Client: The target is a peptidase C39-like domain-containing protein from Alphaproteobacteria, possibly just one domain of it.

Its sequence is: MTRFTIHDADRAHDEWGANCGPGALAAIMDMTLDEVKPIMLAVGFEGRRYTNPAMMNAALRIVGKPWRKIGANWPDYGLVRVQWEGPWTQPGVPMAARYRYTHWIGHFQGRTSRGVFDINCMNNGTGGCALADWERVIAPLLCANYPRATGGWHVTHAIEVERKAEAG

The starting design, a 68-residue minibinder, is: KTSAEELFEIIKASFASKGNNKKRMKRLRKLMKQLKRELKANPEEAELIQSMQFMVRGTYKRVEKEDQ

Structure prediction before any mutation:
Amino acid sequence: MTRFTIHDADRAHDEWGANCGPGALAAIMDMTLDEVKPIMLAVGFEGRRYTNPAMMNAALRIVGKPWRKIGANWPDYGLVRVQWEGPWTQPGVPMAARYRYTHWIGHFQGRTSRGVFDINCMNNGTGGCALADWERVIAPLLCANYPRATGGWHVTHAIEVERKAEAG
Amino acid sequence: KTSAEELFEIIKASFASKGNNKKRMKRLRKLMKQLKRELKANPEEAELIQSMQFMVRGTYKRVEKEDQ
């Protein structure tokens, strides 16, 4: 359950370009998009532009909850950056072009299933979805919006965020 | 009543479709109406259908502005 609604996400997108990076951070840190906005601006977010891993790390330092990088593994609770696959992910492509289409999501391990928060597919219930639904339905549909995307994806970066009981 | 697999294929085809922006927006508006009906018909899948609705609305806005 997020601290913001579909309406809040639409407004933040229109007003300052909130996207997958700010959305995932807000969801995982249990913050509103309005609270995340000054943090993202402080780390160089410029609306509708990507949030690279260095920017996300800097934002996490400002928020102040314990976190750590875990490579390309899935966190129990935290942030995951995926790379949509296509011609830009082929061997020999320059590094600057290789990470052309990337995406941030929140991930959390539940009792019986894994859950995902993705600002691009919010709902009026929990705001998130099961990882199985994200993999089977959401990610393929997101990929379909990118020219020449193959439908593949992989994790490039992940961040474990400490999930303390009732983290305040 | 349309299955989630059928809705997925319809949305995917609409996202991948070519053509001028007016035709694409018309198709997406029809799709939003269809998803509204399916939400009522499938309360057990409401969150997934709502997520699909949100994605379709997002693509519509992007086509309207050319770079969401």

Where does it sit?

Consultant: It covers a helical stretch of the target bearing hydrophobic Val137, Ile138, Leu141 and Leu142, followed by Asn145, and a more polar segment from Asn120 to Thr126. Binder helix 1 lies against the first, while helix 3 spans both and reaches target Ile6 and Asp10. All structures and binding effects here come from computation, not measurement.

Client: With that design as the template, what does T59G do in the first round?

Consultant: Predicted affinity is far lower. Binder Thr59, in helix 3, hydrogen-bonds to target Asn145, and with glycine there the model finds no reliable binding arrangement. Glycine removes the hydroxyl and tends to loosen helices, so either effect could be responsible.

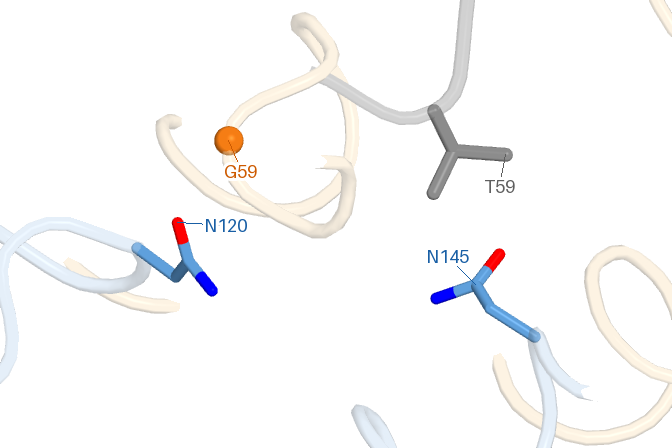
T59G near target Asn120 and Asn145, with the variant laid onto the template's pose, the old side chain gray, the new residue orange and the target's residues blue. In every panel, a dashed line is a polar contact in that particular model; the text counts only contacts that most of the models share.

Client: What about E47K, S51V and F54L together?

Consultant: That variant is much less likely to bind, by the model. In the template, these helix 3 residues line the target's polar segment: Glu47 hydrogen-bonds to the Thr126 backbone, Ser51 to Asn123 and the Cys121 backbone, and Phe54 rests against Ile6 and Asn120 through Met122. The variant has no dependable placement, so the charge reversal, lost hydroxyl and lost ring cannot be weighed separately.

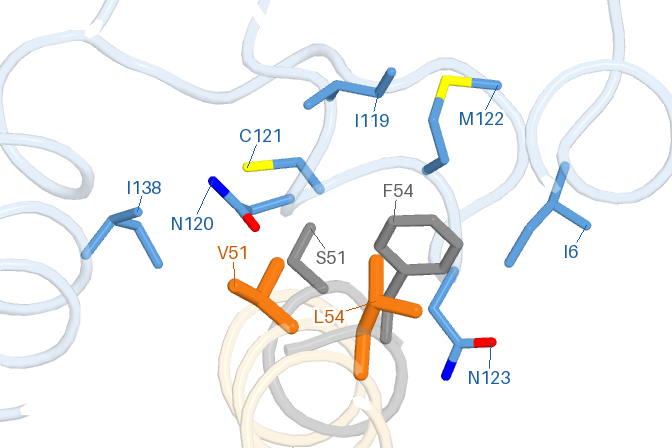
F54L and S51V, with target Ile6, Ile119 through Asn123, and Ile138.

Client: And F54L combined with E47Q and K65Q?

Consultant: These are expected to hurt badly. Binder Lys65 sits near target Arg48, so neutralizing it should ease a repulsion, yet no convincing complex emerges. Any such relief is apparently outweighed, perhaps by the changes at binder positions 47 and 54.

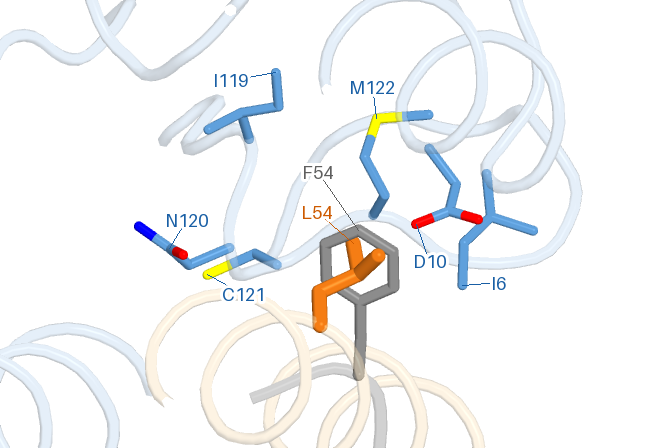
F54L among target Ile6, Asp10 and Ile119 through Met122.

Client: How do I11W, F15Q and K61M fare?

Consultant: Predicted affinity is much lower. In helix 1, binder Ile11 and Phe15 both lean on target Leu141, while Lys61 in helix 3 forms a salt bridge with target Asp10. The mutations add bulk, make a hydrophobic contact polar and remove a charge all at once, and the binder's position becomes uncertain.

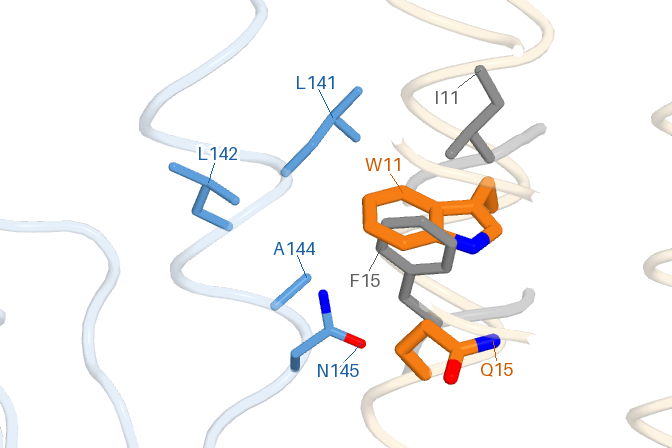
I11W and F15Q laid onto the template's pose, beside target Leu141, Leu142, Ala144 and Asn145.

Client: What does R62A do alone?

Consultant: It is expected to hurt, though less than the earlier mutations. Binder Arg62 hydrogen-bonds to target Asn145 from helix 3, whereas alanine makes no lasting contact. Binder Glu47 also loses its bond to target Thr126, and binder Leu48 its contact with target Asp133, suggesting that the long arginine helps seat the whole helix.

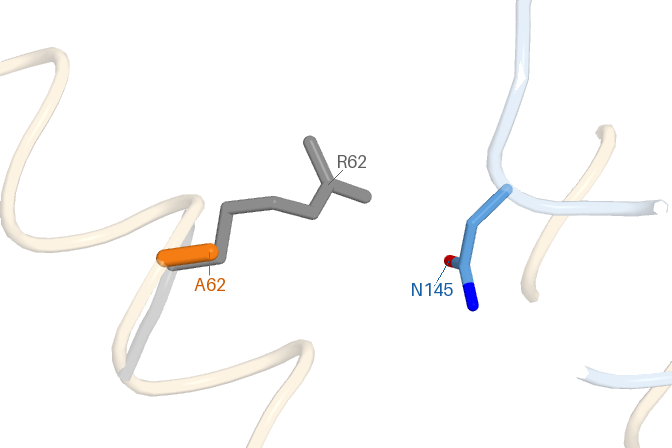
R62A opposite target Asn145.

Client: What comes of F15Y, E47A and K65L?

Consultant: By the model, the design is far less likely to bind. Binder Tyr15 keeps phenylalanine's contacts with target Leu141, Ala144 and Asn145, but Ala47 only grazes target Asn123, without glutamate's hydrogen bond, and Leu65 has no steady partner. The binder's Thr59 hydrogen bond and Lys61 salt bridge also disappear. These polar losses may explain the drop, although no mutation is isolated.

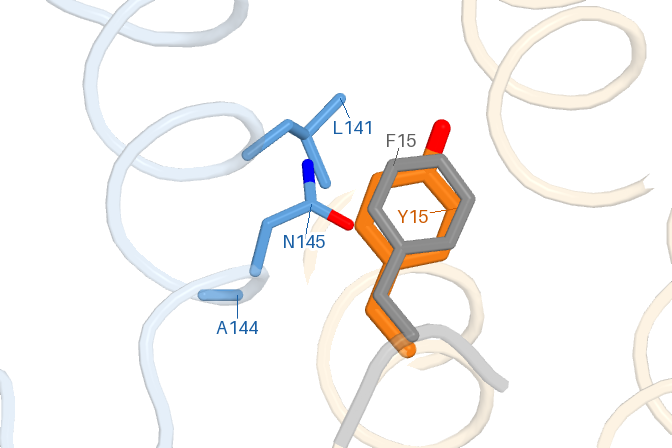
F15Y against target Leu141, Ala144 and Asn145.

Client: And the round with F15V, F54S and K61N?

Consultant: It leaves predicted affinity far lower. The binder gives up one aromatic ring on target Leu141, another beside target Ile6, and the charge that pairs with target Asp10. The shorter replacements plausibly leave gaps, but there is no trustworthy bound structure to confirm that.

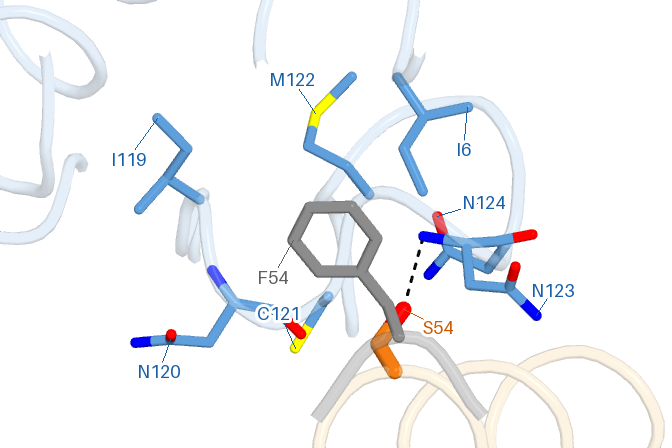
F54S with target Ile6 and Ile119 through Asn124.

Client: What happens with F54Q?

Consultant: Predicted affinity is higher, and this variant becomes the template. Phenylalanine only presses against the target, whereas binder Gln54 stays against Ile6 and also hydrogen-bonds to the target backbone at Ile119, Asn120, Met122 and Asn123. An amide both donates and accepts hydrogen bonds, which probably suits these available backbone groups. Nearby, binder Glu47 trades its earlier contacts for one with target Asn124.

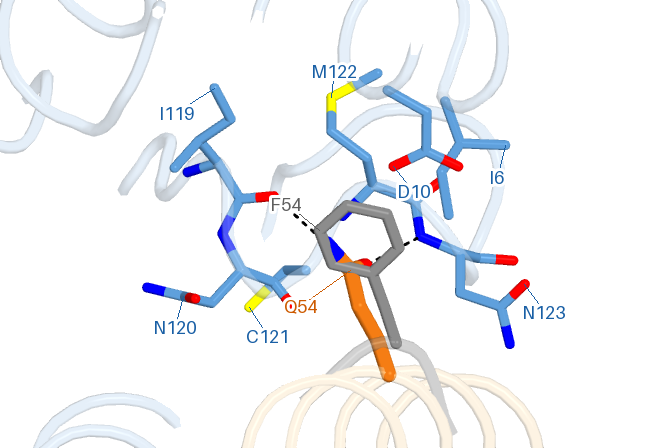
F54Q among target Ile6, Asp10 and Ile119 through Asn123.

Client: How does Q50E do on that template?

Consultant: It is expected to hurt severely. Binder Gln50, in helix 3, touches target Asn123 and Asn124 and makes a backbone hydrogen bond with Asn123. With glutamate, the model cannot settle on a complex. The side chain gains a negative charge with little change in size, but the contacts do not explain so large a loss.

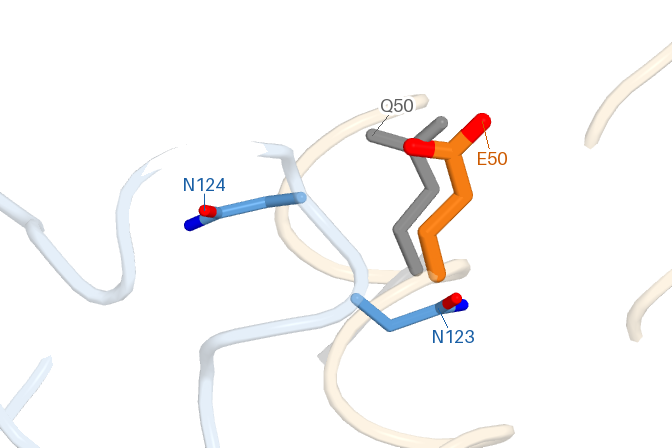
Q50E laid onto the template's pose, next to target Asn123 and Asn124.

Client: What about F8E, A13L and Q54H?

Consultant: Together they make binding much less likely, by the model. In helix 1, Glu8 exchanges phenylalanine's contacts with target Val137, Pro140 and Leu141 for a salt bridge to target Arg136, while position 13 stays off the interface. Binder His54 keeps only the backbone bond to target Met122, and binder Gln53 and Thr59 lose their bonds to target Asn123 and Asn145. The thinner hydrogen-bond network is a plausible cause.

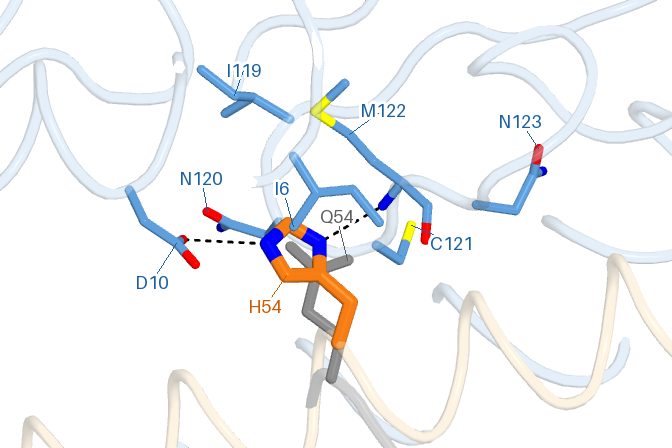
Q54H with target Ile6, Asp10 and Ile119 through Asn123.

Client: And F15W by itself?

Consultant: Predicted affinity is far lower. Binder Trp15 still meets target Leu141 and Asn145, but touches Leu142 instead of Ala144, and the binder shifts. New contacts appear, including a salt bridge from binder Arg62 to target Asp10, while binder Ile11 leaves target Leu141 and Gln50 loses its packing against target Asn123 and Asn124. The larger ring seems to fit only at the expense of other contacts.

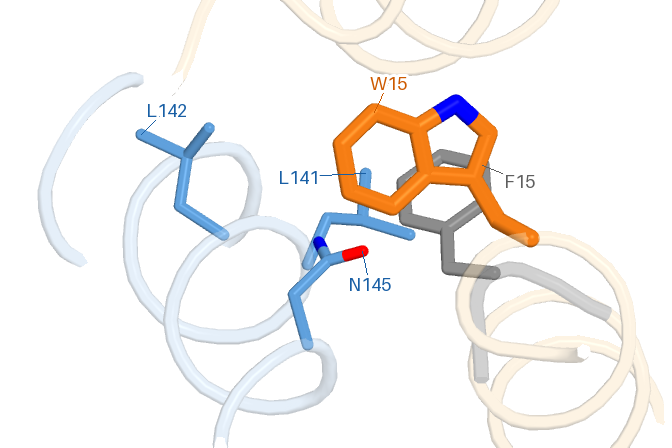
F15W by target Leu141, Leu142 and Asn145, with the old binder laid onto the new pose.

Client: What do F8E, R24L and Q50E give?

Consultant: This set is expected to help, and all three mutations pass into the template. Binder Glu8 only brushes target Pro140, Leu141 and Ala144, and the helix 1 contacts rearrange: Leu7 takes up Leu141, Ile11 moves to Ala144 and Asn145, and Phe15 leaves Leu141 and Ala144. Binder Glu50 keeps the backbone bond with target Asn123, while position 24, in helix 2, has no steady target contact before or after.

Q50E alone is expected to hurt, as is the earlier set containing F8E, so the gain appears to depend on context, and no single mutation can be credited.

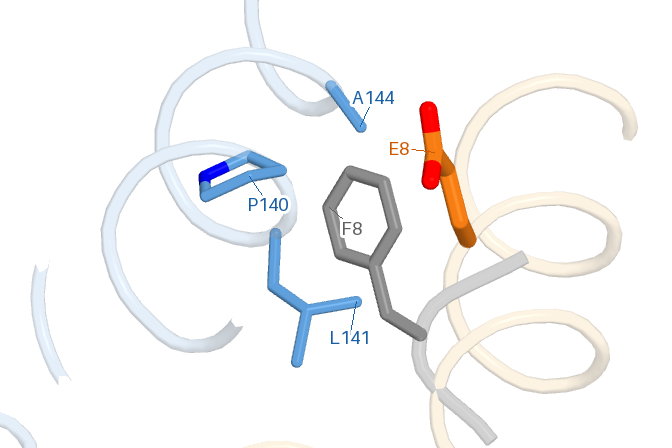
F8E near target Pro140, Leu141 and Ala144, with the old binder laid onto the new pose.

Client: What is the effect of Q54E?

Consultant: The model makes this variant far less likely to bind. Binder Gln54 hydrogen-bonds along the target backbone between Ile119 and Asn123, while the glutamate version has no reliable placement. Glutamate has nearly the same shape but is charged and lacks the amide's donor hydrogens, which suggests that this site needs more than polarity and fit.

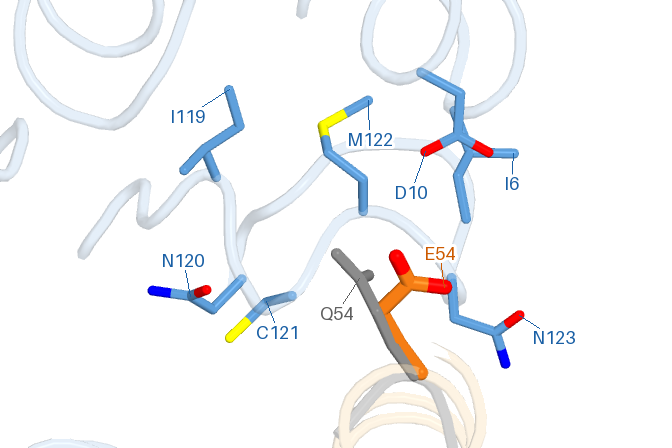
Q54E beside target Ile6, Asp10 and Ile119 through Asn123.

Client: How about E50F?

Consultant: Predicted affinity is essentially unchanged, so the template keeps Glu50. Binder Phe50 makes the same backbone hydrogen bond with target Asn123 and still rests on target Asn124, though binder Glu47 and Ser51 lose their bonds to that residue. A backbone bond needs no particular side chain, which may account for the tolerance in this template.

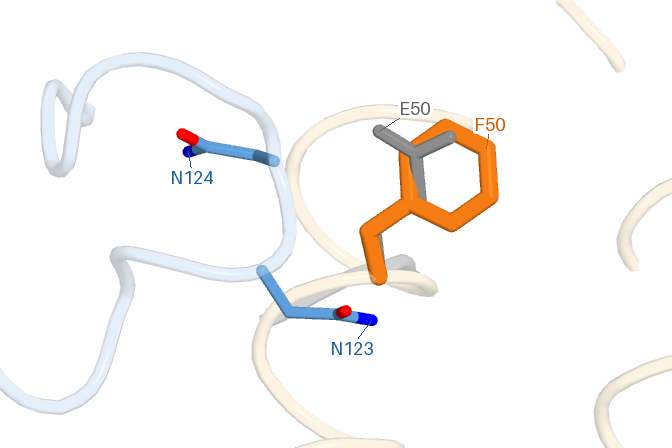
E50F alongside target Asn123 and Asn124.

Client: Where do A4G, L7F and E8L lead?

Consultant: To much lower predicted affinity. In the template's helix 1, Leu7 lies on target Leu141, while Ala4 and Glu8 skim the same patch. No credible complex is found for the variant. Glycine may fray the helix, or the new hydrophobic side chains may upset its seating, but the causes cannot be separated.

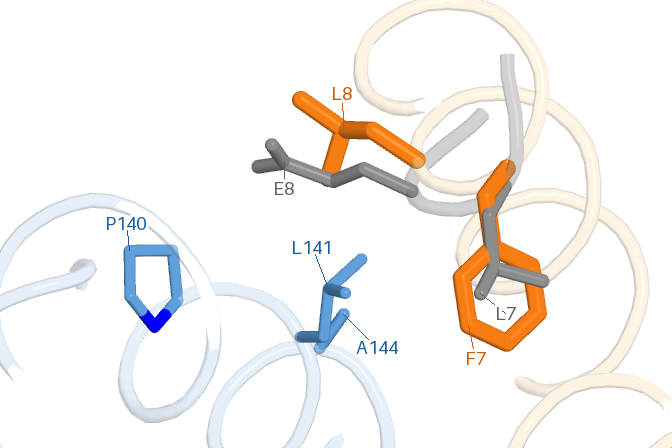
E8L and L7F laid onto the template's pose, by target Pro140, Leu141 and Ala144.

Client: And E8M, I11L and Q54L?

Consultant: They are expected to hurt greatly. Binder Met8 and Leu11 both pack against target Leu141 and Ala144, but Leu54 touches only target Ile6 and makes none of glutamine's hydrogen bonds. Binder Glu47 and Ser51 also lose their bonds to target Asn124. Hydrophobic contact on helix 1 apparently cannot make up for that polar network.

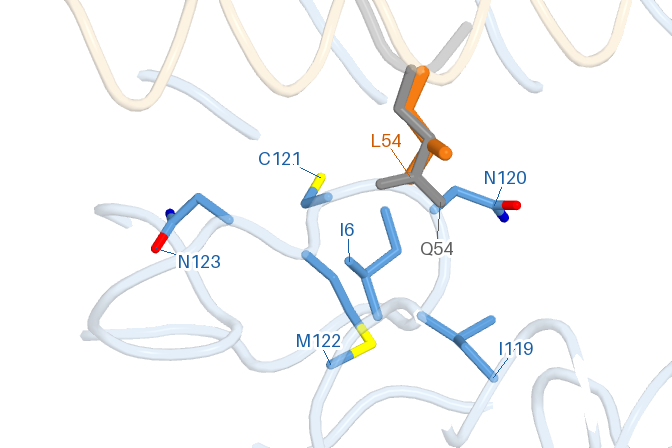
Q54L with target Ile6 and Ile119 through Asn123.

Client: Which design comes out best overall?

Consultant: The one carrying F8E, R24L, Q50E and F54Q. Its predicted affinity is far higher than the starting design's, and its interface is modelled with confidence.

Its sequence is: KTSAEELEEIIKASFASKGNNKKLMKRLRKLMKQLKRELKANPEEAELIESMQQMVRGTYKRVEKEDQ

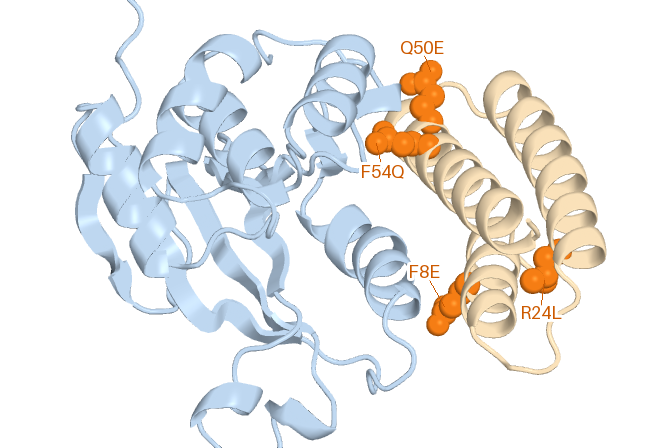
The whole final complex, with the target pale blue, the binder pale orange and the side chains changed by F8E, R24L, Q50E and F54Q as orange spheres.

Client: So what does this target want from a binder?

Consultant: Most clearly, the predictions favor glutamine at binder position 54, offering a neutral amide to the target backbone from Ile119 to Asn123. Binder Glu47, Glu50, Ser51 and Arg57 surround it with hydrogen bonds to target Asn123 and Asn124. Hydrophobic Leu7, Leu48, Met52 and Met55 on the binder cover the target's Val137, Ile138, Leu141 and Leu142, while binder Ile11 and Phe15 sit around target Asn145. The predictions also favor keeping binder Thr59 and Arg62, which hydrogen-bond to Asn145 in the starting design.

They disfavor glutamate at binder position 54, tryptophan at 15, glycine at 59 and alanine at 62. Leucine, serine and histidine at 54 also look poor, though only tested alongside other mutations. Positions 8 and 50 appear to depend on the rest of the binder, so they are best judged in combination.